# Editing a nanobody against a CoA-binding domain-containing protein

The target, a CoA-binding domain-containing protein from Bacteroidota: MKDTTLVMGASENVQRYSNMAIRKLLSHNHKVKAFGIRGGEVEGVTIEKLPVHCDIIDTVTLYLNPTNQKPYYDYILGLKPRRVIFNPGTENSELQNLLKENNISFEEACTLVLLSTNQY

The starting binder, a nanobody (VHH): EVQLVESGGGLVQPGGSLRLSCAASGFLDIRYSFIHWVRRAPGKGEELVARIFAIAGDTYYADSVKGRFTISADISKNTAYLQMNSLRVEDTAVYYCARGRPRYRSGTDGYRYDHWGQGTLVTVSS

The two are predicted to dock like this:
């Protein structure tokens, strides 16, 4: 069974890395949920304008800068993911400390590179 | 500045009911927050009464109140409620609404409380 990834900061703009991540995750047979303030859809995945309840999320991959992460700290902690990925430009020591306090793993990495190198 | 305001406390006889309200400000969105009711009785420490994480529908109740108290949230009003039924003298306390953040190793129910209301007094006496 393939794990579900939540993409936070998703976009319909094909030139954005979050868009590329959704498409590559799907091509690697991962289930994808997406949140992005402008909404939309990418290859059948609805981009929700507000975070929604998700029963089981293995990985949260962040395409939000640290300022835009702040409203969602408790949401992310409540998902209890196995890990959170901080893509380039999203590194956030404040959230990382909260994750440590909750035994949630995290890494600073490019999701696209992890997928391309079979390290996802 | 305080972003949680409790109301609904008062004097009630044993067996009676009260509903407490916790109105949150627009800067604190209860949909995505862990909202707690914590009480403090004279001569006792703080006791977690109930918790809600509204987006997930997750609730928790202390054993001392299970079956008698119900926590709920109205997202449109940004307000959490504690319905207290079958009240007992030992429920007498100041009740606080608090926003907590989970901590795996916390000694206080696994949460650290970073925003508190002013409290509302509930007195249960005949």
């Amino acid at each position: 069974m393939k794990d579900t990834t939540l993409v936070m900061g998703a976009s319909e703009n094909v030139q954005r890395y979050s868009n590329m991540a959704i498409r590559k995750l799907l091509s690697h047979n991962h289930k994808v949920k997406a949140f992005g303030i402008r909404g939309g859809e990418v290859e059948g995945v609805t981009i929700e304008k507000l975070p929604v309840h998700c029963d089981i999320i293995d990985t949260v991959t962040l395409y939000l800068n640290p300022t835009n992460q702040k409203p969602y700290y408790d949401y992310i902690l409540g998902l209890k993911p196995r890990r959170v990925i901080f893509n380039p430009g999203t590194e956030n020591s404040e959230l990382q400390n909260l994750l440590k306090e909750n035994n949630i793993s995290f890494e600073e990495a490019c999701t696209l590179v992890l997928l391309s190198t079979n390290q996802y | 500045e305080v972003q949680l305001v409790e109301s609904g406390g008062g004097l009630v006889q044993p067996g009676g009911s009260l509903r407490l309200s916790c109105a949150a400000s627009g800067f604190l969105d209860i949909r995505y927050s862990f909202i707690h009711w914590v009480r403090r009785a004279p001569g006792k420490g703080e006791e977690l009464v109930a918790r809600i994480f509204a987006i997930a529908g997750d609730t928790y109740y202390a054993d001392s109140v299970k079956g008698r108290f119900t926590i709920s949230a109205d997202i449109s009003k940004n307000t959490a409620y504690l319905q207290m039924n079958s009240l007992r003298v030992e429920d007498t306390a100041v009740y606080y609404c608090a926003r907590g953040r989970p901590r795996y190793r916390s000694g206080t129910d696994g949460y650290r409380y970073d925003h508190w209301g002013q409290g509302t007094l509930v007195t249960v006496s005949s």

The site takes in the target's loop from L50 to H53, its helical stretch from Y73 to L79 with neighbours Y72 and K80, and another helix bearing L98, E101 and N102. The nanobody meets it with its three binding loops, CDR1, CDR2 and CDR3. Residues are numbered sequentially along each chain, not by an antibody scheme.

All structures and binding outcomes here are computed predictions, not measurements. Each variant is made from, and compared with, the best design so far, called the parent sequence.

## CDR2 and CDR3 across the site

Binder I55, in CDR2, rests against target V52, H53 and Y75. Can you make I55→S without worrying about losing binding?

Result: No, predicted binding drops sharply. The variant has no reliable placement on the target, so its contacts cannot be read. A small, polar serine probably fails to cover the nonpolar surface that isoleucine buries. I55 stays.

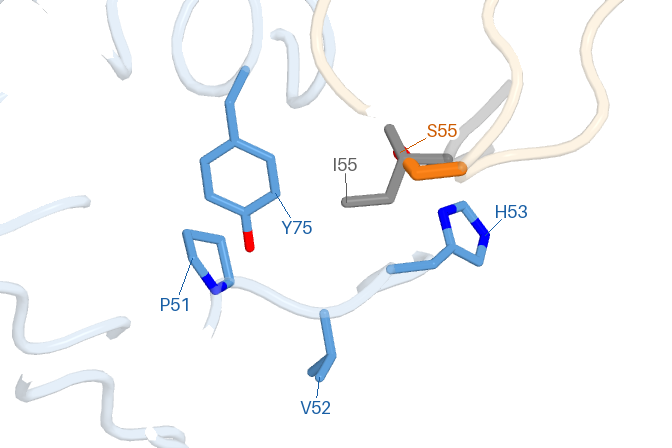
I55→S laid onto the parent's pose, with the old side chain in gray, the new one in orange, and target P51, V52, H53 and Y75 in blue. The close-ups each come from a single predicted structure, whose polar contacts are dashed; the description keeps to bonds found in a majority of the models.

Binder Y104, in CDR3, lies against target N102 and N103, and its backbone hydrogen-bonds to that of target E101. How would you rate Y104→H: helps, hurts or neutral?

Result: Neutral, as predicted binding is about the same. Histidine keeps the backbone bond but gives up the packing. Nearby, binder R105 gains contact with target N102, while binder R103 leaves target E101. The tyrosine ring seems to add little that cannot be made up elsewhere. The edit is not kept.

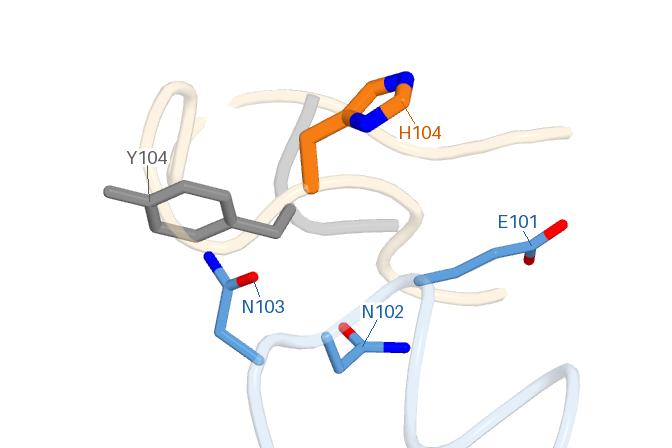
Y104→H beside target E101, N102 and N103.

Binder A56, in CDR2, touches target H53, and binder R99, in CDR3, forms a salt bridge with target D74. How does A56→T/R99→H look for binding?

Result: Poor; predicted binding deteriorates, and the pose becomes uncertain. Histidine is shorter than arginine and mostly uncharged, so it may lose the salt bridge, while the branched threonine may crowd target H53. Either edit could be responsible, and neither is kept.

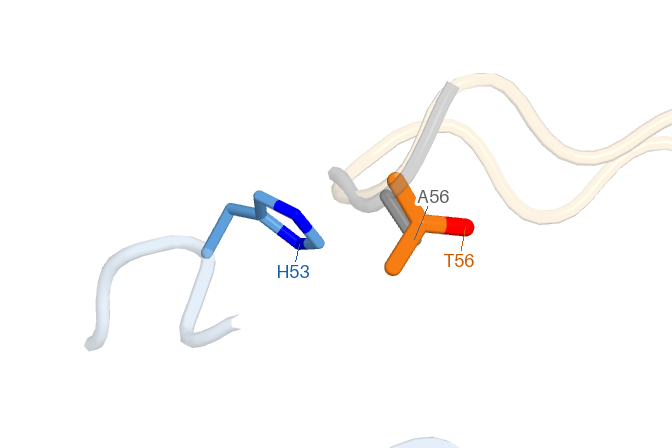
A56→T beside target H53.

## CDR1 between the target's P51 loop and D74 helix

Binder F34 sits against target D74 and G78. Consider F34→N. Does it raise, lower or preserve binding?

Result: It lowers predicted binding, and no dependable pose emerges. A glycine such as target G78 leaves an open patch on a helix that a flat ring can cover. The smaller, polar asparagine is probably a poor substitute, and F34 stays.

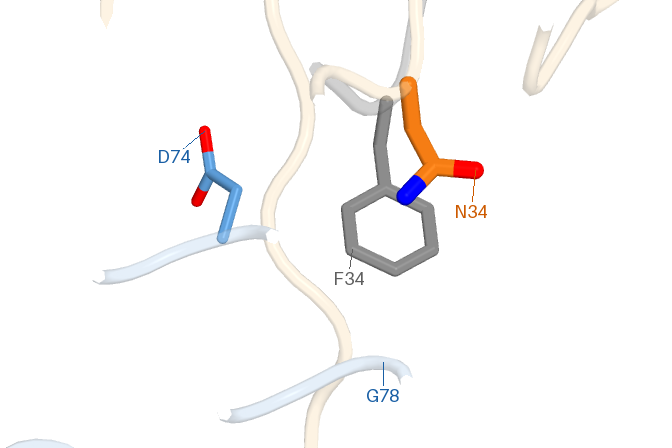
F34→N beside target D74 and G78.

Binder Y32 contacts target P51 and Y75 and hydrogen-bonds to the backbone of P51. How does the Y32→W variant compare with the parent sequence in affinity?

Result: Its predicted affinity falls far short, and its position on the target is unresolved. Tryptophan is still aromatic, but its larger ring system may not fit here, and it lacks the tyrosine hydroxyl. The edit is dropped.

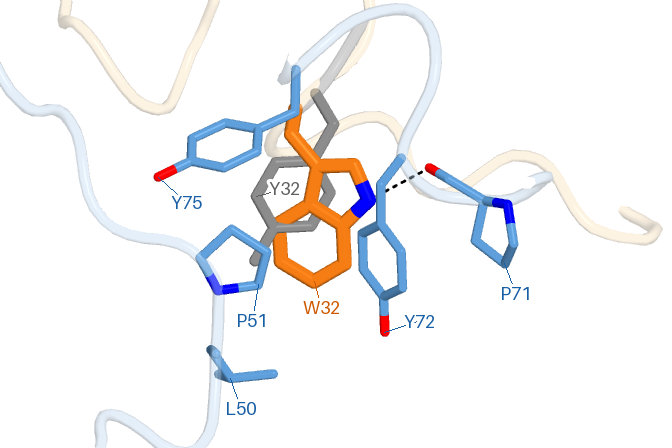
Y32→W among target L50, P51, P71, Y72 and Y75.

The same binder tyrosine, with its hydrogen bond to target P51 and its ring against P51 and Y75, can also be exchanged for an aliphatic residue. Can you make Y32→L without losing binding?

Result: Yes, binding is predicted to improve greatly. Leucine nestles among target P51, Y72 and Y75. Binder R31 now supplies a hydrogen bond to the backbone of target P51, and binder I55 also reaches that proline. A compact hydrophobic side chain seems to fit better than either aromatic, letting its neighbours settle against the target. This variant becomes the parent sequence.

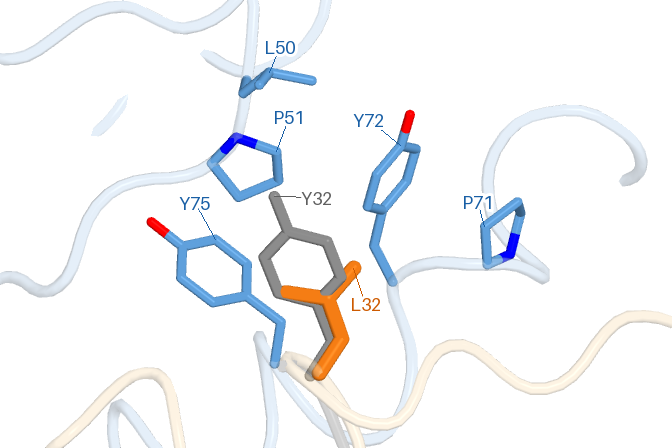
Y32→L among target L50, P51, P71, Y72 and Y75.

## The loops around target N102 and Y75

In CDR3, binder P102 leans on target L77, and its backbone hydrogen-bonds to target N102. Binder S106 makes no lasting contact. Does P102→L/S106→G help, hurt or make no difference?

Result: It helps predicted binding. L102 keeps the contacts that proline makes. Binder Y104 shifts its backbone hydrogen bond from target E101 to N102 and leaves N103, while binder D109 gains a salt bridge with target K80. Removing a proline and adding a glycine could each let the loop rearrange, so neither edit can take the credit alone. Both enter the parent sequence.

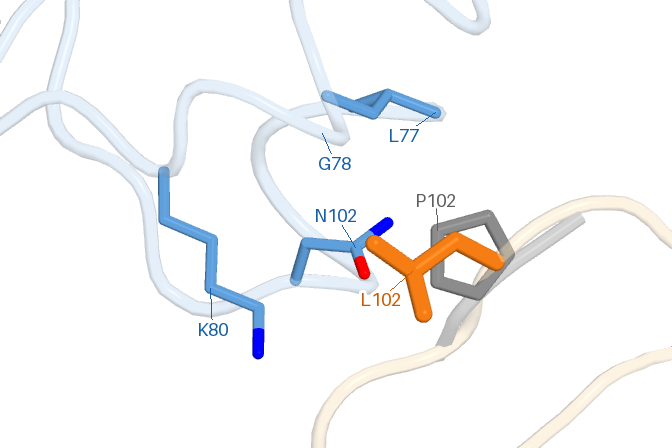
P102→L beside target L77, G78, K80 and N102.

In this parent, binder L32 touches target P51 and Y72. Binder Y104 lies against target K80 and N102, with its backbone bonded to N102. How does L32→N/Y104→P look for binding?

Result: Very poor; predicted binding falls steeply, with no trustworthy pose. Asparagine brings a polar amide to a hydrophobic patch, while proline restricts the backbone and removes its NH donor. Both are plausible causes, and this variant cannot separate them. Neither edit is kept.

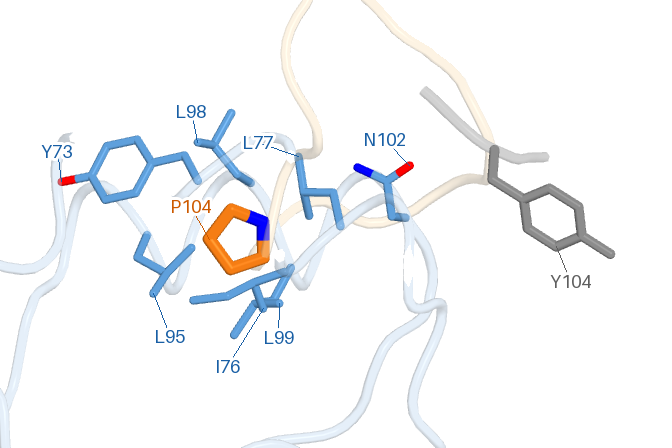
Y104→P laid onto the parent's pose, with target residues including Y73, L77, L98 and N102.

Binder F53, in CDR2, touches target G78 in the starting design and target D74 in the current parent. Consider F53→W. Does it raise, lower or preserve binding?

Result: It raises predicted binding. Tryptophan spans target H53, Y75 and G78, reaching from the loop to the helix. This surface appears to have room for a broad ring, which probably buries more of it. The edit joins the parent sequence.

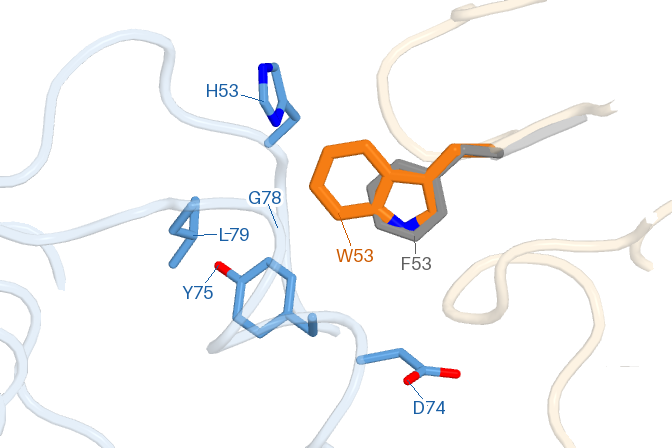
F53→W among target H53, D74, Y75, G78 and L79.

In CDR1, binder R31 hydrogen-bonds to the backbone of target P51, and binder L32 sits among target P51, Y72 and Y75. How does R31→H/L32→Q compare with the parent sequence in affinity?

Result: It falls far short in predicted affinity. H31 makes no stable contact, and Q32 retains only target Y72. Histidine may be too short for the hydrogen bond, and glutamine too polar for the patch. Both variants with an amide at binder position 32 fare badly, though each carries another edit that could share the blame. The parent sequence stands.

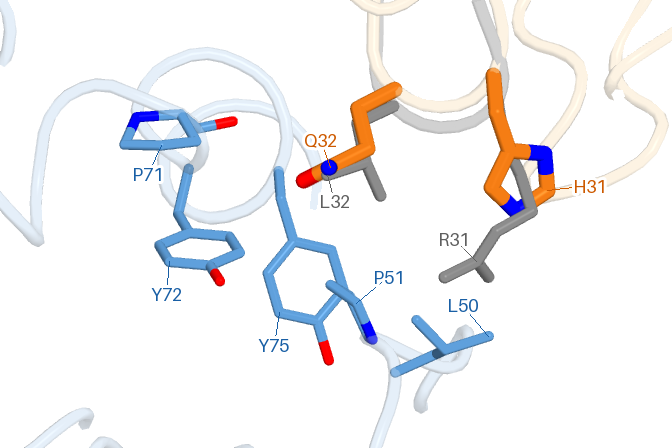
R31→H/L32→Q near target L50, P51, P71, Y72 and Y75.

## CDR3 along the target's helices

Binder G100 only grazes target D74 and lies between binder R99 and R101, which both pair with that aspartate. Can you make G100→K without worrying about binding?

Result: No, binding is expected to drop sharply. The lysine finds no lasting partner. Binder R101 loses its packing and salt bridge with target D74, and binder D109 parts from target K80, although binder F34 gains contact with target G78. Glycine may allow a loop shape that a side chain disturbs. G100 stays.

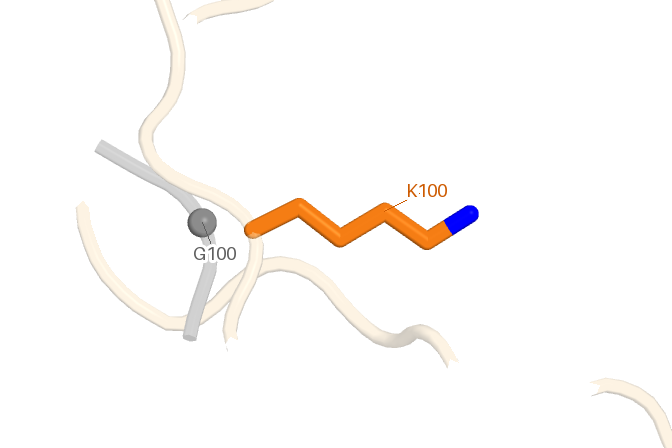
G100→K, with no target residue close enough to be drawn.

Binder R105 makes only glancing contact with target E101. How would you rate R105→S: helps, hurts or neutral?

Result: Neutral in the prediction. Serine has no persistent contact with the target, which suggests that the arginine contributes little despite the opposite charge nearby. The edit is not carried forward.

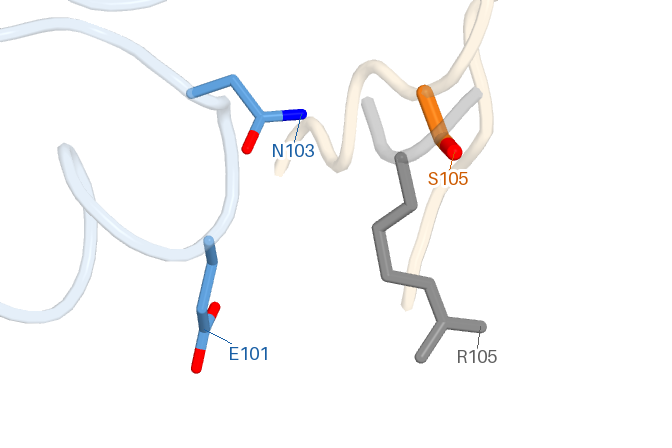
R105→S near target E101 and N103.

Binder D109 forms a salt bridge with target K80. How does D109→Q look for binding?

Result: Unremarkable, with predicted binding about unchanged. Glutamine merely brushes target K80 and N102. Surface salt bridges often add little, because both charges are already well served by water, and that may apply here. The parent sequence keeps D109.

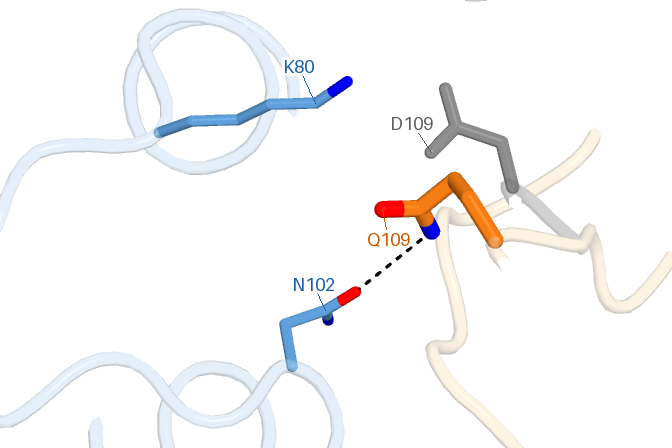
D109→Q near target K80 and N102.

Binder L102 rests on target L77, with a backbone hydrogen bond to target N102. Consider L102→W. Does it raise, lower or preserve binding?

Result: It lowers predicted binding greatly. Tryptophan keeps the backbone bond but loses target L77. Binder F34 shifts from target D74 to G78, binder R101 stops packing against target D74, and binder D109 loses its salt bridge, while binder S33 gains a hydrogen bond to target D74. These scattered changes suggest that the bulky ring nudges the nanobody out of position. The edit is dropped.

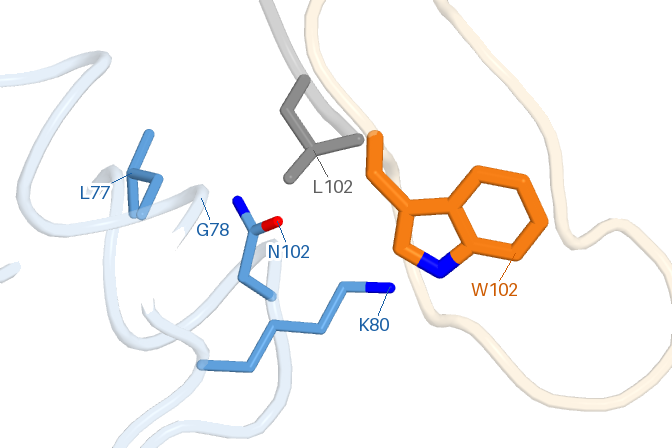
L102→W beside target L77, G78, K80 and N102.

Tyrosine is another replacement for the binder leucine that meets target L77 and N102. How does L102→Y compare with the parent sequence in affinity?

Result: It is predicted to bind far more weakly. Yet tyrosine keeps the leucine's contacts and adds packing and a hydrogen bond with target K80, so the contacts do not explain the loss. Taken with tryptophan, it hints that large aromatics are costly to accommodate here. L102 stays.

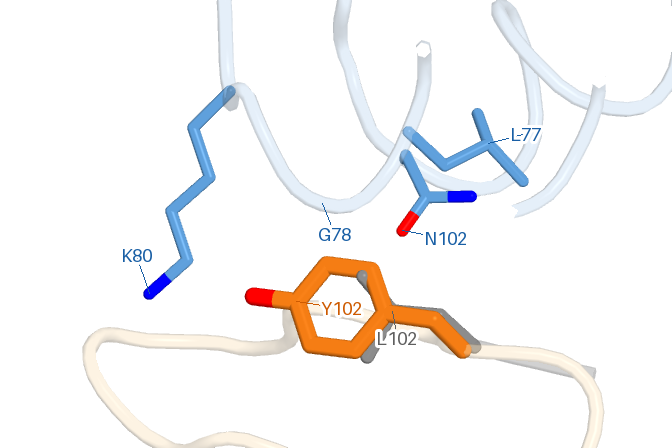
L102→Y beside target L77, G78, K80 and N102.

Binder G100, in light contact with target D74, is flanked by the binder's own arginines. Can you make G100→D without losing binding?

Result: No, predicted binding drops steeply. The aspartate still only skims target D74. Binder L32 loses target Y72, binder L102 loses target L77, and binder D109 loses target K80. New contacts from binder S33, F34 and R103, to target D74, G78 and N102 respectively, do not compensate. Repulsion from target D74 may contribute, but lysine also fares badly, so a need for glycine's small size or flexibility is the likelier reason. The edit is not kept.

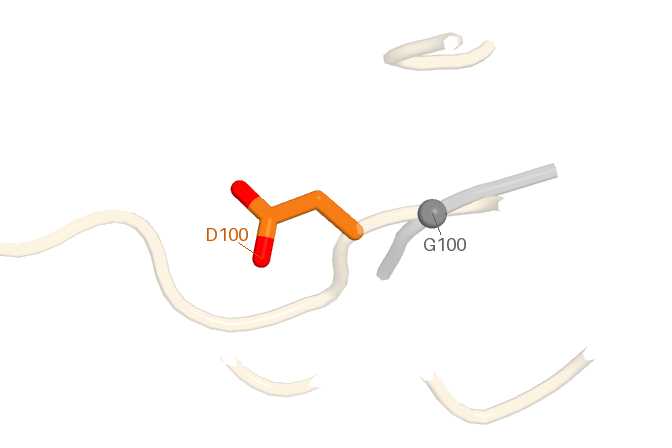
G100→D, with no target residue close enough to be drawn.

## The whole interface

The best design overall carries Y32→L/F53→W/P102→L/S106→G. It has a confidently modelled interface and is predicted to bind far better than the starting design.

Its sequence: EVQLVESGGGLVQPGGSLRLSCAASGFLDIRLSFIHWVRRAPGKGEELVARIWAIAGDTYYADSVKGRFTISADISKNTAYLQMNSLRVEDTAVYYCARGRLRYRGGTDGYRYDHWGQGTLVTVSS

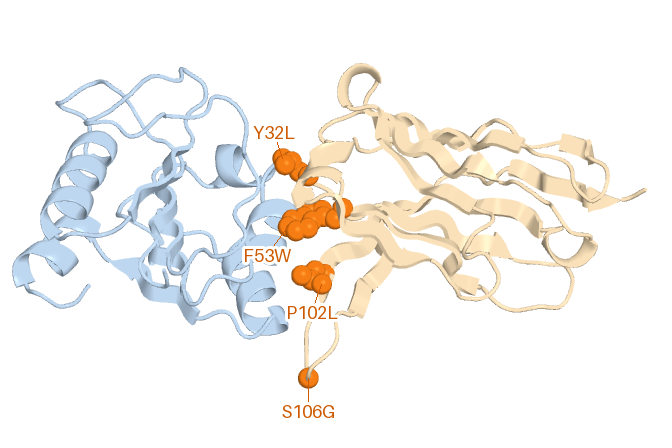
The final complex, with the target in pale blue, the binder in pale orange and the side chains that differ from the start as orange spheres.

The predictions favor a binder that covers the target's surface around P51, H53, Y75 and G78 with hydrophobic side chains sized to each spot: leucine at binder position 32, phenylalanine at 34, tryptophan at 53 and isoleucine at 55. Around this core, the best design has binder R31 bonded to the backbone of target P51, and binder R99 and R101 paired with target D74, though no variant tests these arginines alone. In CDR3, the predictions favor glycine at 100 and leucine at 102 against target L77, with glycine at 106 alongside. Binder positions 104, 105 and 109 tolerate histidine, serine and glutamine respectively.

They disfavor small polar residues at binder positions 34 and 55, probably polar amides at 32, large aromatics at 32 and 102, and a side chain of either charge at 100.